Engineer: The target is a GyrI-like domain-containing protein from Blautia: MTAERRIVPLCFGPGWPEVPQAWGWHVRIIYLPPATIAASHYIGDDPELHANALIDNFVKERALEKVKPDLRCFGFNHPNPVDETGYHGYEAWVTIPADLEIPAPLEKKQFNGGLYAAHMISFGSFNEWDAFLEWIMKNKKYEFAGDLQDQEHMCGLMEEHLNFYNHIAHDVDLDHLQLDLLMPIRERKDNQNRDVGGG

The starting nanobody, numbered sequentially along its chain, is: QVQLVESGGGLVQPGGRLRLSCAASGFTSIPFFMQWYRQSPGTERELVAAILSFGDRTDYGDSVKGRFTISRDNAKTTVYLEMNSLKPEDTATYYCSAMTVHREYWGRGTQVTVSS

Computed backbone of the complex, before any changes:
Amino acid sequence: MTAERRIVPLCFGPGWPEVPQAWGWHVRIIYLPPATIAASHYIGDDPELHANALIDNFVKERALEKVKPDLRCFGFNHPNPVDETGYHGYEAWVTIPADLEIPAPLEKKQFNGGLYAAHMISFGSFNEWDAFLEWIMKNKKYEFAGDLQDQEHMCGLMEEHLNFYNHIAHDVDLDHLQLDLLMPIRERKDNQNRDVGGG
Amino acid sequence: QVQLVESGGGLVQPGGRLRLSCAASGFTSIPFFMQWYRQSPGTERELVAAILSFGDRTDYGDSVKGRFTISRDNAKTTVYLEMNSLKPEDTATYYCSAMTVHREYWGRGTQVTVSS
């Protein structure tokens, strides 16, 4: 981790400051609805760049925002890097109408949604994953709900590119890109009995 | 520099026991979880067991449930695999792995052979 480039949906270079967690750090609990998605998956060098470029082109060519104005974009390593070369995989998603035909090599998939913890970062502040994971491990109400056997898909850990359409439509500077770090969660069973008298 | 070093493999008779250890060093933050995989020649790697860094969740492959136990010494970042009631089909190279959100780390593996 110490010498590796930060792995991001847009694959842009270094220079972003690490954000101290002395103030302003917080986690939201959100529900992500089920959705049909178009997936782009690339394995090789700069996989975020390649996977996201296919999604960006698809969105622009189809004017997807006109038929899906609430479109959302997600991404995750698939597979995670296993060395310092940068060779790895990335899968990028955009939500689509269920009936929309999509071109190869994009793949139509179903996202089941569910309860998530979300922590917003500025682009490049991926070191905040460490504190975010520590937060869930110490959390008394929620626990990590990802499938430990699904490591090729990061056990459900992913990121959302916030304001995705406006960034690609207006060539917004990467310095202003924001992401949600996302982790699947569920309530701990002990906490589900909040009041033994009031049930 | 991150290193994962497996030990405790060897030759054992059917019905026997072994304890594998994975000593992790060089991490700047605790990995999200650690795990054991195994692989026999001509097969894909198979998840054996996984444990979250702070120890309240474990998971096991179906073929080892009830026979194998994963545990962790949080103070030393060492992960163990206690293997009981070993069978010839457990013969494989066993790999320790650690997952961070940025990268997976793998050990070199230790051989376990279950044979008469």
């Amino acid at each position: 981790m110490t010498a590796e480039r930060r792995i991001v949906p847009l694959c842009f270079g270094p220079g972003w400051p690490e954000v101290p967690q002395a103030w302003g750090w917080h986690v939201r609990i959100i529900y992500l609805p089920p959705a049909t998605i178009a997936a782009s998956h690339y394995i090789g060098d700069d996989p975020e760049l390649h996977a996201n470029a296919l999604i960006d082109n698809f969105v622009k060519e189809r004017a997807l925002e006109k038929v899906k104005p609430d479109l959302r974009c997600f991404g995750f390593n698939h597979p995670n890097p296993v060395d310092e070369t940068g060779y790895h995989g990335y899968e990028a998603w955009v939500t689509i109408p269920a009936d929309l035909e999509i071109p190869a090599p994009l793949e139509k998939k179903q996202f089941n949604g569910g309860l998530y913890a979300a922590h917003m970062i500025s682009f490049g502040s991926f070191n905040e994953w460490d504190a975010f994971l520590e937060w869930i491990m110490k959390n008394k109400k929620y626990e990590f709900a990802g499938d430990l056997q699904d490591q090729e898909h990061m056990c459900g850990l992913m990121e959302e590119h916030l304001n995705f359409y406006n960034h690609i439509a207006h060539d917004v500077d990467l310095d202003h890109l924001q992401l949600d770090l996302l982790m699947p969660i569920r309530e701990r069973k002990d906490n589900q009995n909040r009041d033994v008298g009031g049930g | 520099q991150v290193q994962l070093v497996e030990s405790g493999g060897g030759l054992v008779q059917p019905g026997g026991r072994l304890r594998l250890s994975c000593a992790a060093s060089g991490f700047t933050s605790i990995p999200f979880f650690m795990q054991w995989y195994r692989q026999s020649p001509g097969t894909e790697r198979e998840l054996v067991a996984a444990i979250l860094s702070f120890g309240d969740r474990t998971d096991y492959g179906d073929s080892v449930k009830g026979r194998f136990t994963i545990s962790r010494d949080n103070a030393k970042t060492t992960v163990y695999l206690e293997m009981n009631s070993l069978k010839p089909e457990d013969t494989a190279t066993y790999y320790c792995s650690a997952m961070t959100v940025h990268r997976e780390y793998w050990g070199r593996g230790t051989q376990v052979t279950v044979s008469s």

Analyst: Every complex here is a computed model, and every binding outcome a prediction rather than a measurement.

Engineer: How does S29N/F33Y/L52V/F54W in the binder fare?

Analyst: It is predicted to be severely damaging. Originally, Ser29 hydrogen-bonds to target Asp130, while Phe33, Leu52 and Phe54 touch target residues including Leu148, Phe144 and Met137, respectively. The candidate has no reliable placement, so the cause is unclear.

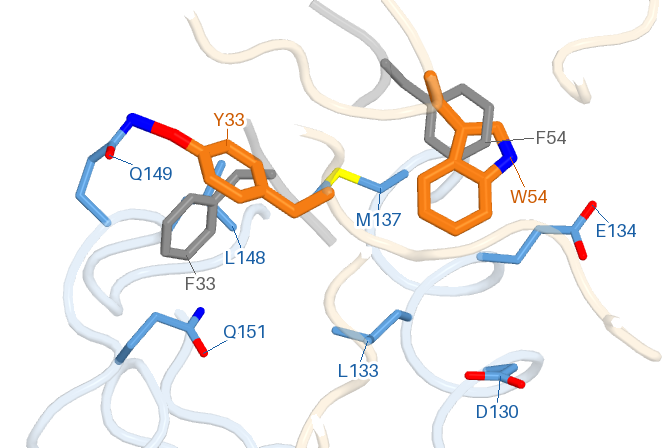
F54W and F33Y near target Met137, Leu148 and Gln151, with old side chains gray, new ones orange and target residues blue. Throughout, dashed lines are the polar contacts of just the one model drawn; the text goes by what most predictions agree on, which may be fewer bonds.

Engineer: What about H102K on the starting design?

Analyst: That is predicted to be tolerated. Lysine keeps histidine's contact with target Phe126 and also reaches Trp129, without evident benefit, so the start remains the current lead.

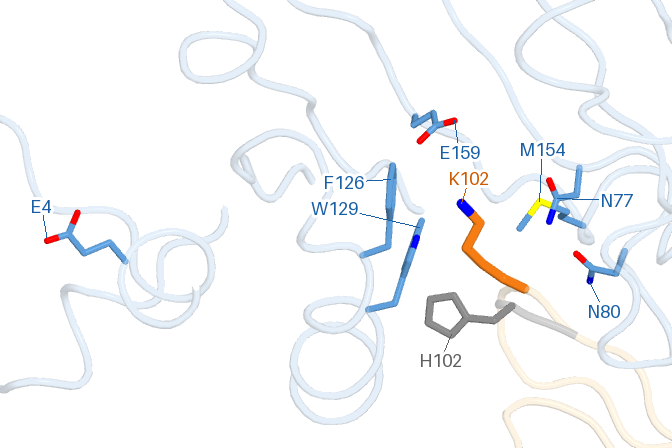
H102K beside target Phe126 and Trp129.

Engineer: And F32Y/D56W/H102I/R103K?

Analyst: The prediction is severely damaging, with no dependable binding arrangement. The substitutions alter Phe32, which sits against hydrophobic target residues, and Asp56 and Arg103, which form salt bridges with target Arg188 and Glu84. None can be blamed individually.

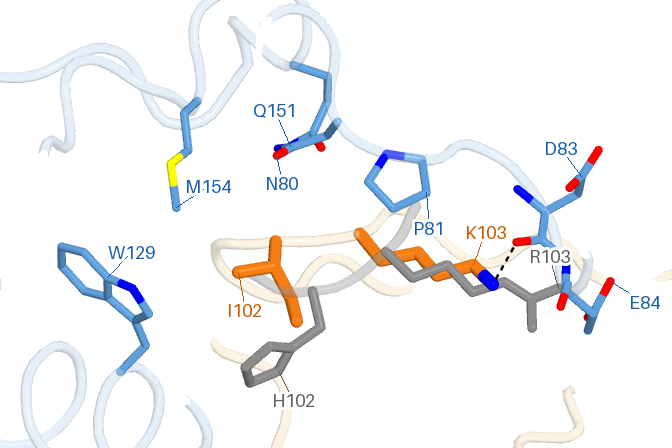
R103K and H102I near target Asp83, Glu84 and Trp129.

Engineer: What does F32M do?

Analyst: It should be tolerated. Methionine retains target Leu133 and Leu157 but loses phenylalanine's reach to Met137 and Phe144, suggesting that partial hydrophobic coverage suffices. It is not carried forward.

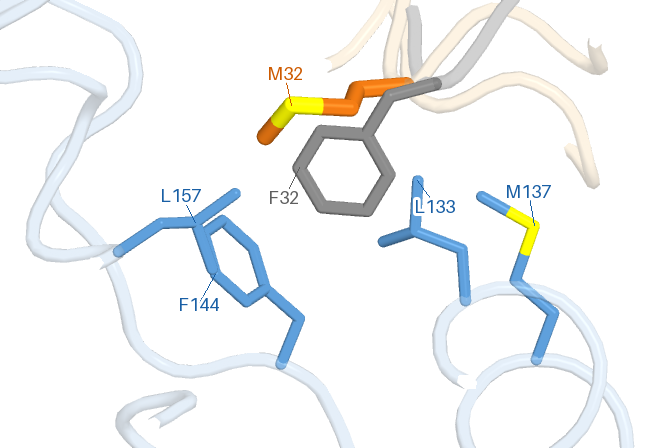
F32M among target Leu133, Met137, Phe144 and Leu157.

Engineer: How about T58A/V101P?

Analyst: This pair is predicted to be advantageous and becomes the current lead. In CDR3, Pro101 keeps valine's contact with target Trp129 and adds Leu133, while position 58 loses a marginal touch on target Leu148. Proline may fit this helix and stiffen the loop, though its effect is not isolated.

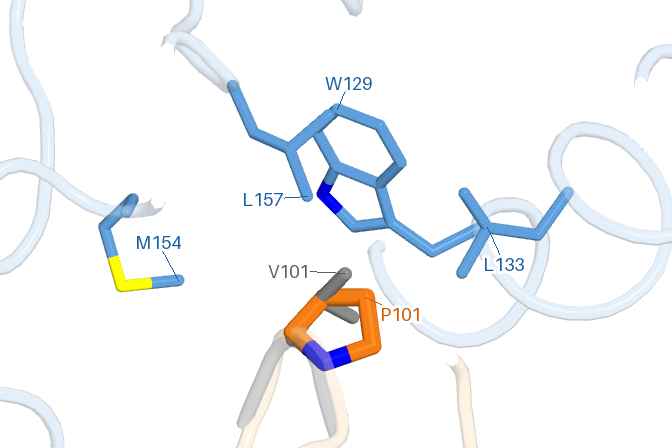
V101P beside target Trp129 and Leu133.

Engineer: What follows from A58T/P101V/R103F/E104A?

Analyst: It is expected to be damaging. Besides undoing both adopted substitutions, it removes Arg103's salt bridge to target Glu84 and Glu104's packing against target Asn80. That polar target loop may prefer polar partners, but the reversions could also explain the decline.

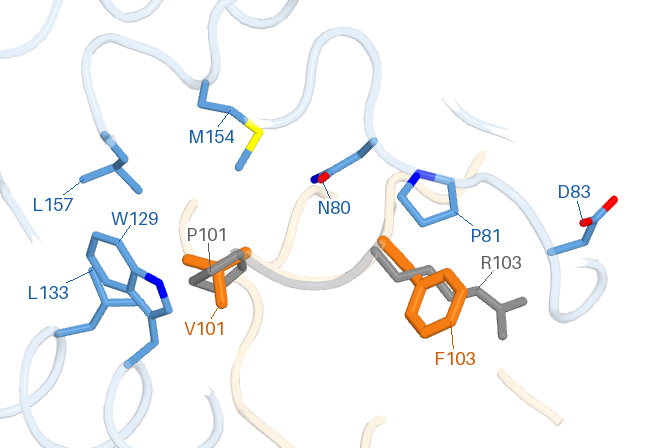
R103F and P101V near target Pro81, Asp83 and Trp129.

Engineer: And F32L/F33Y in CDR1?

Analyst: Together they are predicted to be tolerated, and neither is adopted. Leu32 gives up target Met137 but holds Leu133, Phe144 and Leu157. Tyr33 meets target Leu148, Gln151 and Cys155 as phenylalanine does, so its hydroxyl apparently fits.

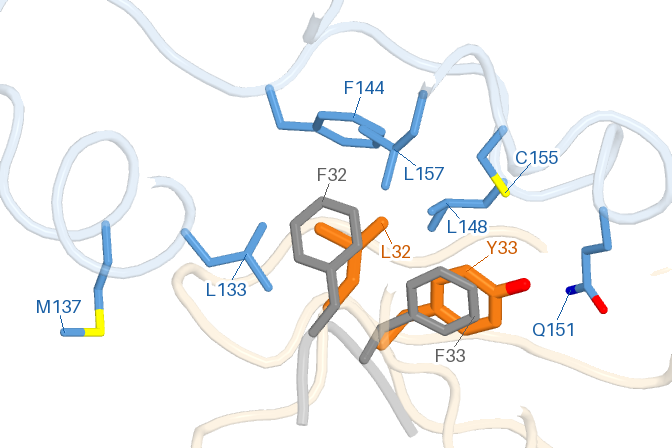
F32L/F33Y against target Leu133, Phe144, Leu148 and Gln151.

Engineer: What happens with M99F?

Analyst: The substitution is predicted to be advantageous and joins the current lead. Phe99 in CDR3 preserves methionine's contact with target Met154 and adds Gln151, perhaps because a broad ring covers this loop better. Nearby, binder His102 gains a hydrogen bond to target Asp130.

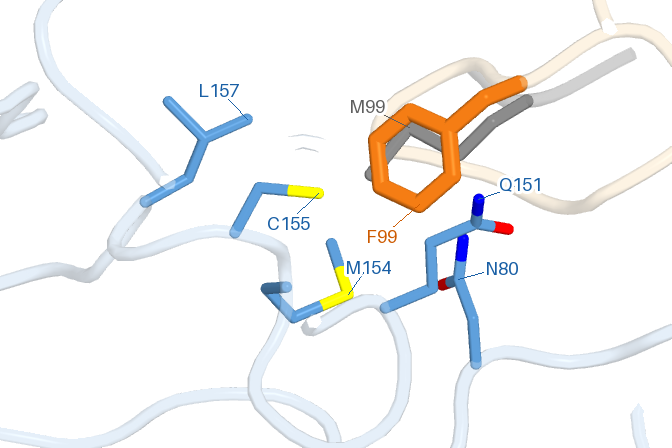
M99F beside target Gln151 and Met154.

Engineer: How does F54A/P101F/H102D/R103N compare?

Analyst: It is modelled as severely damaging. Ala54 loses target Lys138, and Phe101 trades target Leu133 and Leu157 for Phe126 and Asn127. His102's hydrogen bond to target Asp130 and Arg103's salt bridge to target Glu84 vanish, plausibly leaving CDR3 poorly matched to those acidic residues.

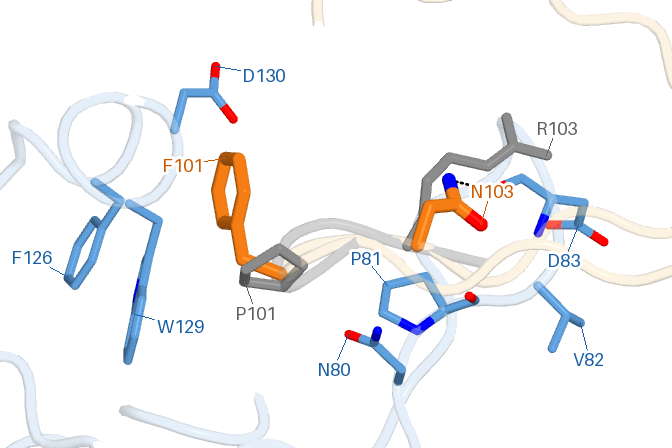
P101F and R103N near target Pro81, Phe126 and Trp129.

Engineer: And P101I alone?

Analyst: Damaging, the prediction says. Isoleucine exchanges target Leu133 for Met154, while binder Ser29 loses target Asp130 and binder His102 loses target Trp129. Proline's shape may matter beyond simple hydrophobicity.

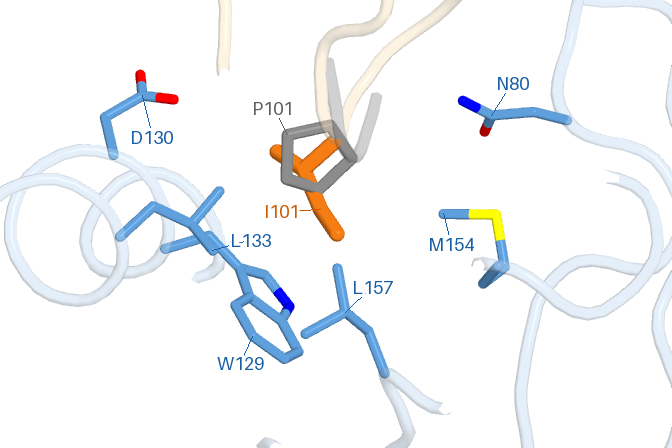
P101I among target Trp129, Leu133, Met154 and Leu157.

Engineer: What about F33L/D59N?

Analyst: This candidate is predicted to be damaging. Leu33 holds target Leu148 but loses Gln151 and Cys155, and binder Ala50 parts from target Leu148. Asn59 adds target Gln149, which may not offset the thinner packing, although the two effects cannot be separated.

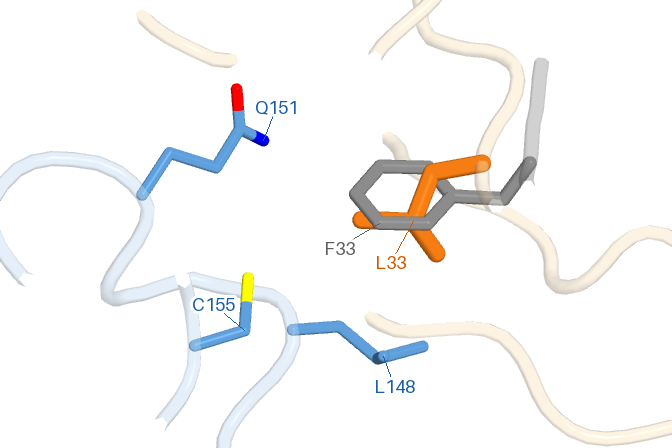
F33L near target Leu148, Gln151 and Cys155.

Engineer: How does S29G/D59N/F99L/H102R fare?

Analyst: It is expected to be severely damaging, and the binder shifts on the target. Gly29 and Arg102 both forfeit hydrogen bonds to target Asp130, while Leu99 loses the ring's contacts with target Gln151 and Met154. Several anchors seem to give way together.

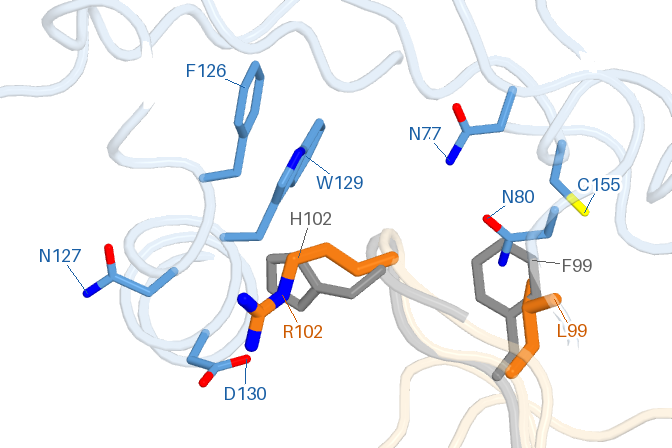
H102R and F99L near target Asn80, Phe126 and Asp130.

Engineer: What does F32L/L52Y do?

Analyst: The pair is predicted to be severely damaging. Leu32 loses target Met137 and Leu157. In CDR2, Tyr52 keeps target Leu148 and adds Phe144, but binder Arg57 no longer rests on that leucine. The larger ring may crowd its neighbours.

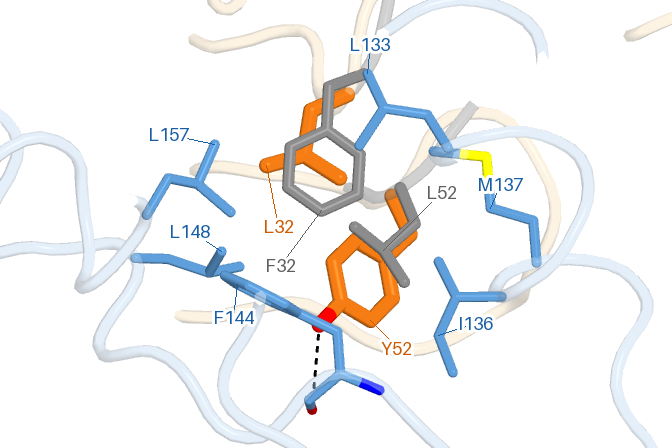
F32L/L52Y near target Leu133, Phe144 and Leu148.

Engineer: And A50M/R57Y in CDR2?

Analyst: That should be damaging. Both positions still touch target Leu148, but tyrosine lacks arginine's hydrogen bonds to the target backbone at Phe144 and Gly146. Arginine's multiple donors probably suit that stretch, though Met50 may share responsibility.

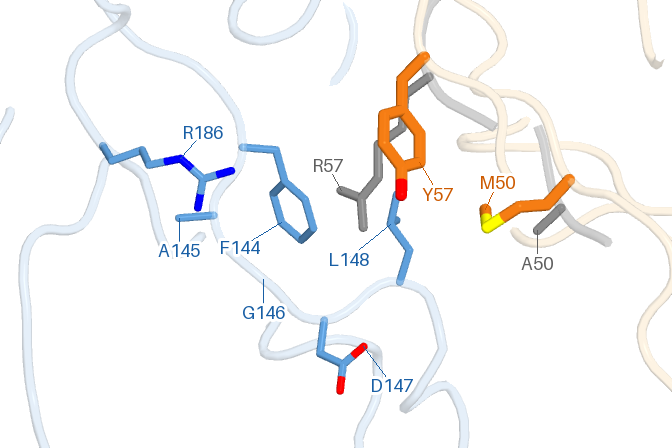
A50M/R57Y beside target Phe144, Gly146 and Leu148.

Engineer: What comes of P31E/L52Y?

Analyst: The predicted effect is severely damaging. Glu31, like proline, only grazes target Met137, and Tyr52 again adds target Phe144. Binder Ser29 loses target Asp130 and binder Phe33 loses target Gln151, suggesting that CDR1 is disturbed.

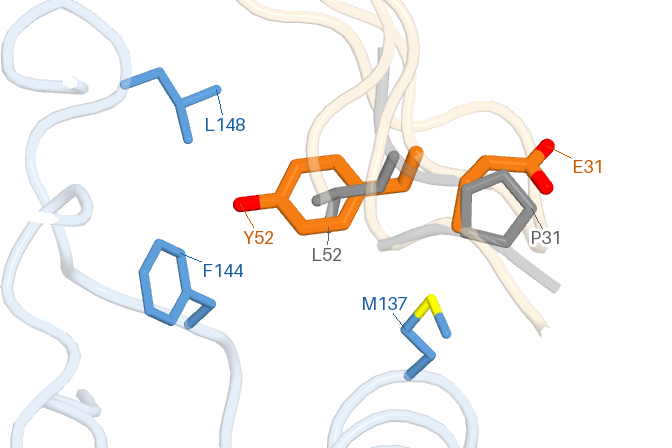
P31E/L52Y near target Met137, Phe144 and Leu148.

Engineer: How about F99R?

Analyst: It is predicted to be damaging. Arginine still meets target Gln151 and Met154, even hydrogen-bonding to the former, but binder Ser29 loses target Asp130 and binder Phe32 loses target Leu157. One new bond may not repay the cost of partly burying a charge.

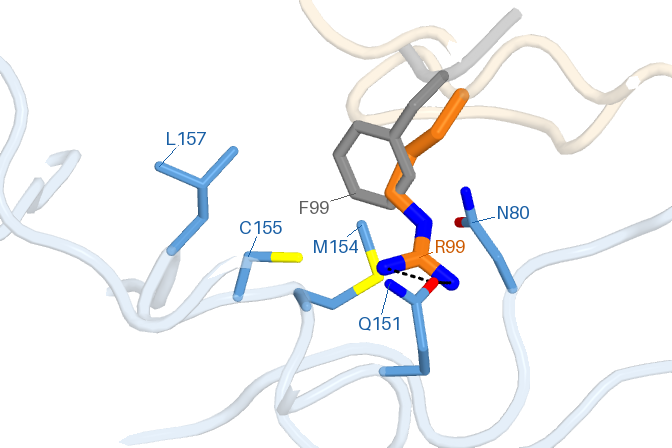
F99R beside target Gln151 and Met154.

Engineer: And F32L by itself?

Analyst: It is predicted to be tolerated, leaving the current lead unchanged. Leucine keeps target Leu133 and Phe144 while losing Met137 and Leu157. This points to Tyr52 as the problem in F32L/L52Y.

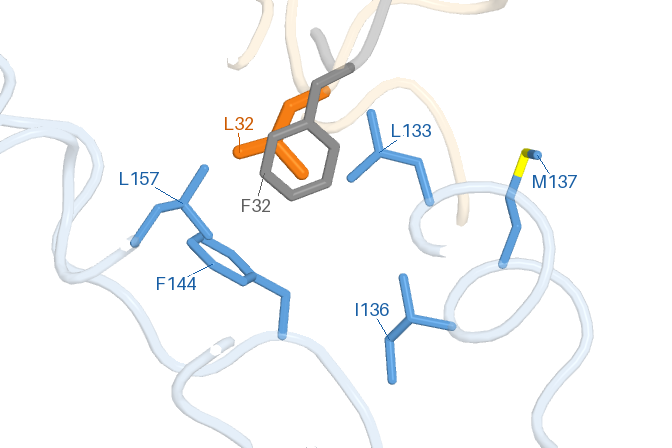
F32L among target Leu133, Met137, Phe144 and Leu157.

Engineer: What about F32L/F33V/S53T/E104T?

Analyst: This candidate is predicted to be advantageous, and all four are adopted. Thr104 replaces glutamate's packing on target Asn80 with hydrogen bonds to Asn80 and Gln151. Leu32 and Thr53 leave target Met137, and Val33 keeps only target Leu148, whose backbone now bonds to binder Gln35. Smaller side chains may let polar groups approach, but no substitution earns sole credit.

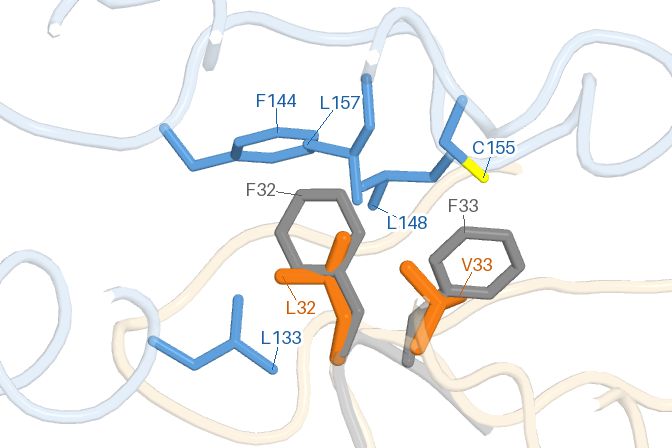
F32L and F33V near target Leu133, Phe144 and Leu148, with the old binder laid onto the new pose.

Engineer: Which design is best overall?

Analyst: The one carrying F32L/F33V/S53T/T58A/M99F/V101P/E104T, predicted to bind far better than the start: QVQLVESGGGLVQPGGRLRLSCAASGFTSIPLVMQWYRQSPGTERELVAAILTFGDRADYGDSVKGRFTISRDNAKTTVYLEMNSLKPEDTATYYCSAFTPHRTYWGRGTQVTVSS

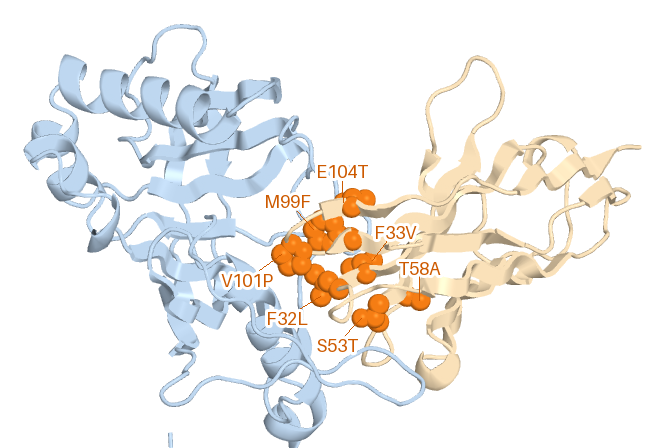
The final complex, with the target pale blue, the binder pale orange and side chains differing from the start as orange spheres.

Engineer: What does this target want from a binder?

Analyst: The predictions favor hydrophobic contacts of particular shapes: Phe99 against target Gln151 and Met154, Pro101 against target Trp129 and Leu133, and Leu52 beside target Phe144 and Leu148. Binder position 32 accepts phenylalanine, methionine or leucine. The final model also rests CDR1 and framework residues against target Trp16, a contact whose value is not isolated.

Around these, they favor polar partners: Ser29 and His102 for target Asp130, Arg57 for the target backbone, Arg103 for target Glu84, and Gln35, Tyr37 and Thr104 for target Gln151. They disfavor tyrosine at binder position 52, arginine at 99, isoleucine at 101, and removing several polar anchors at once.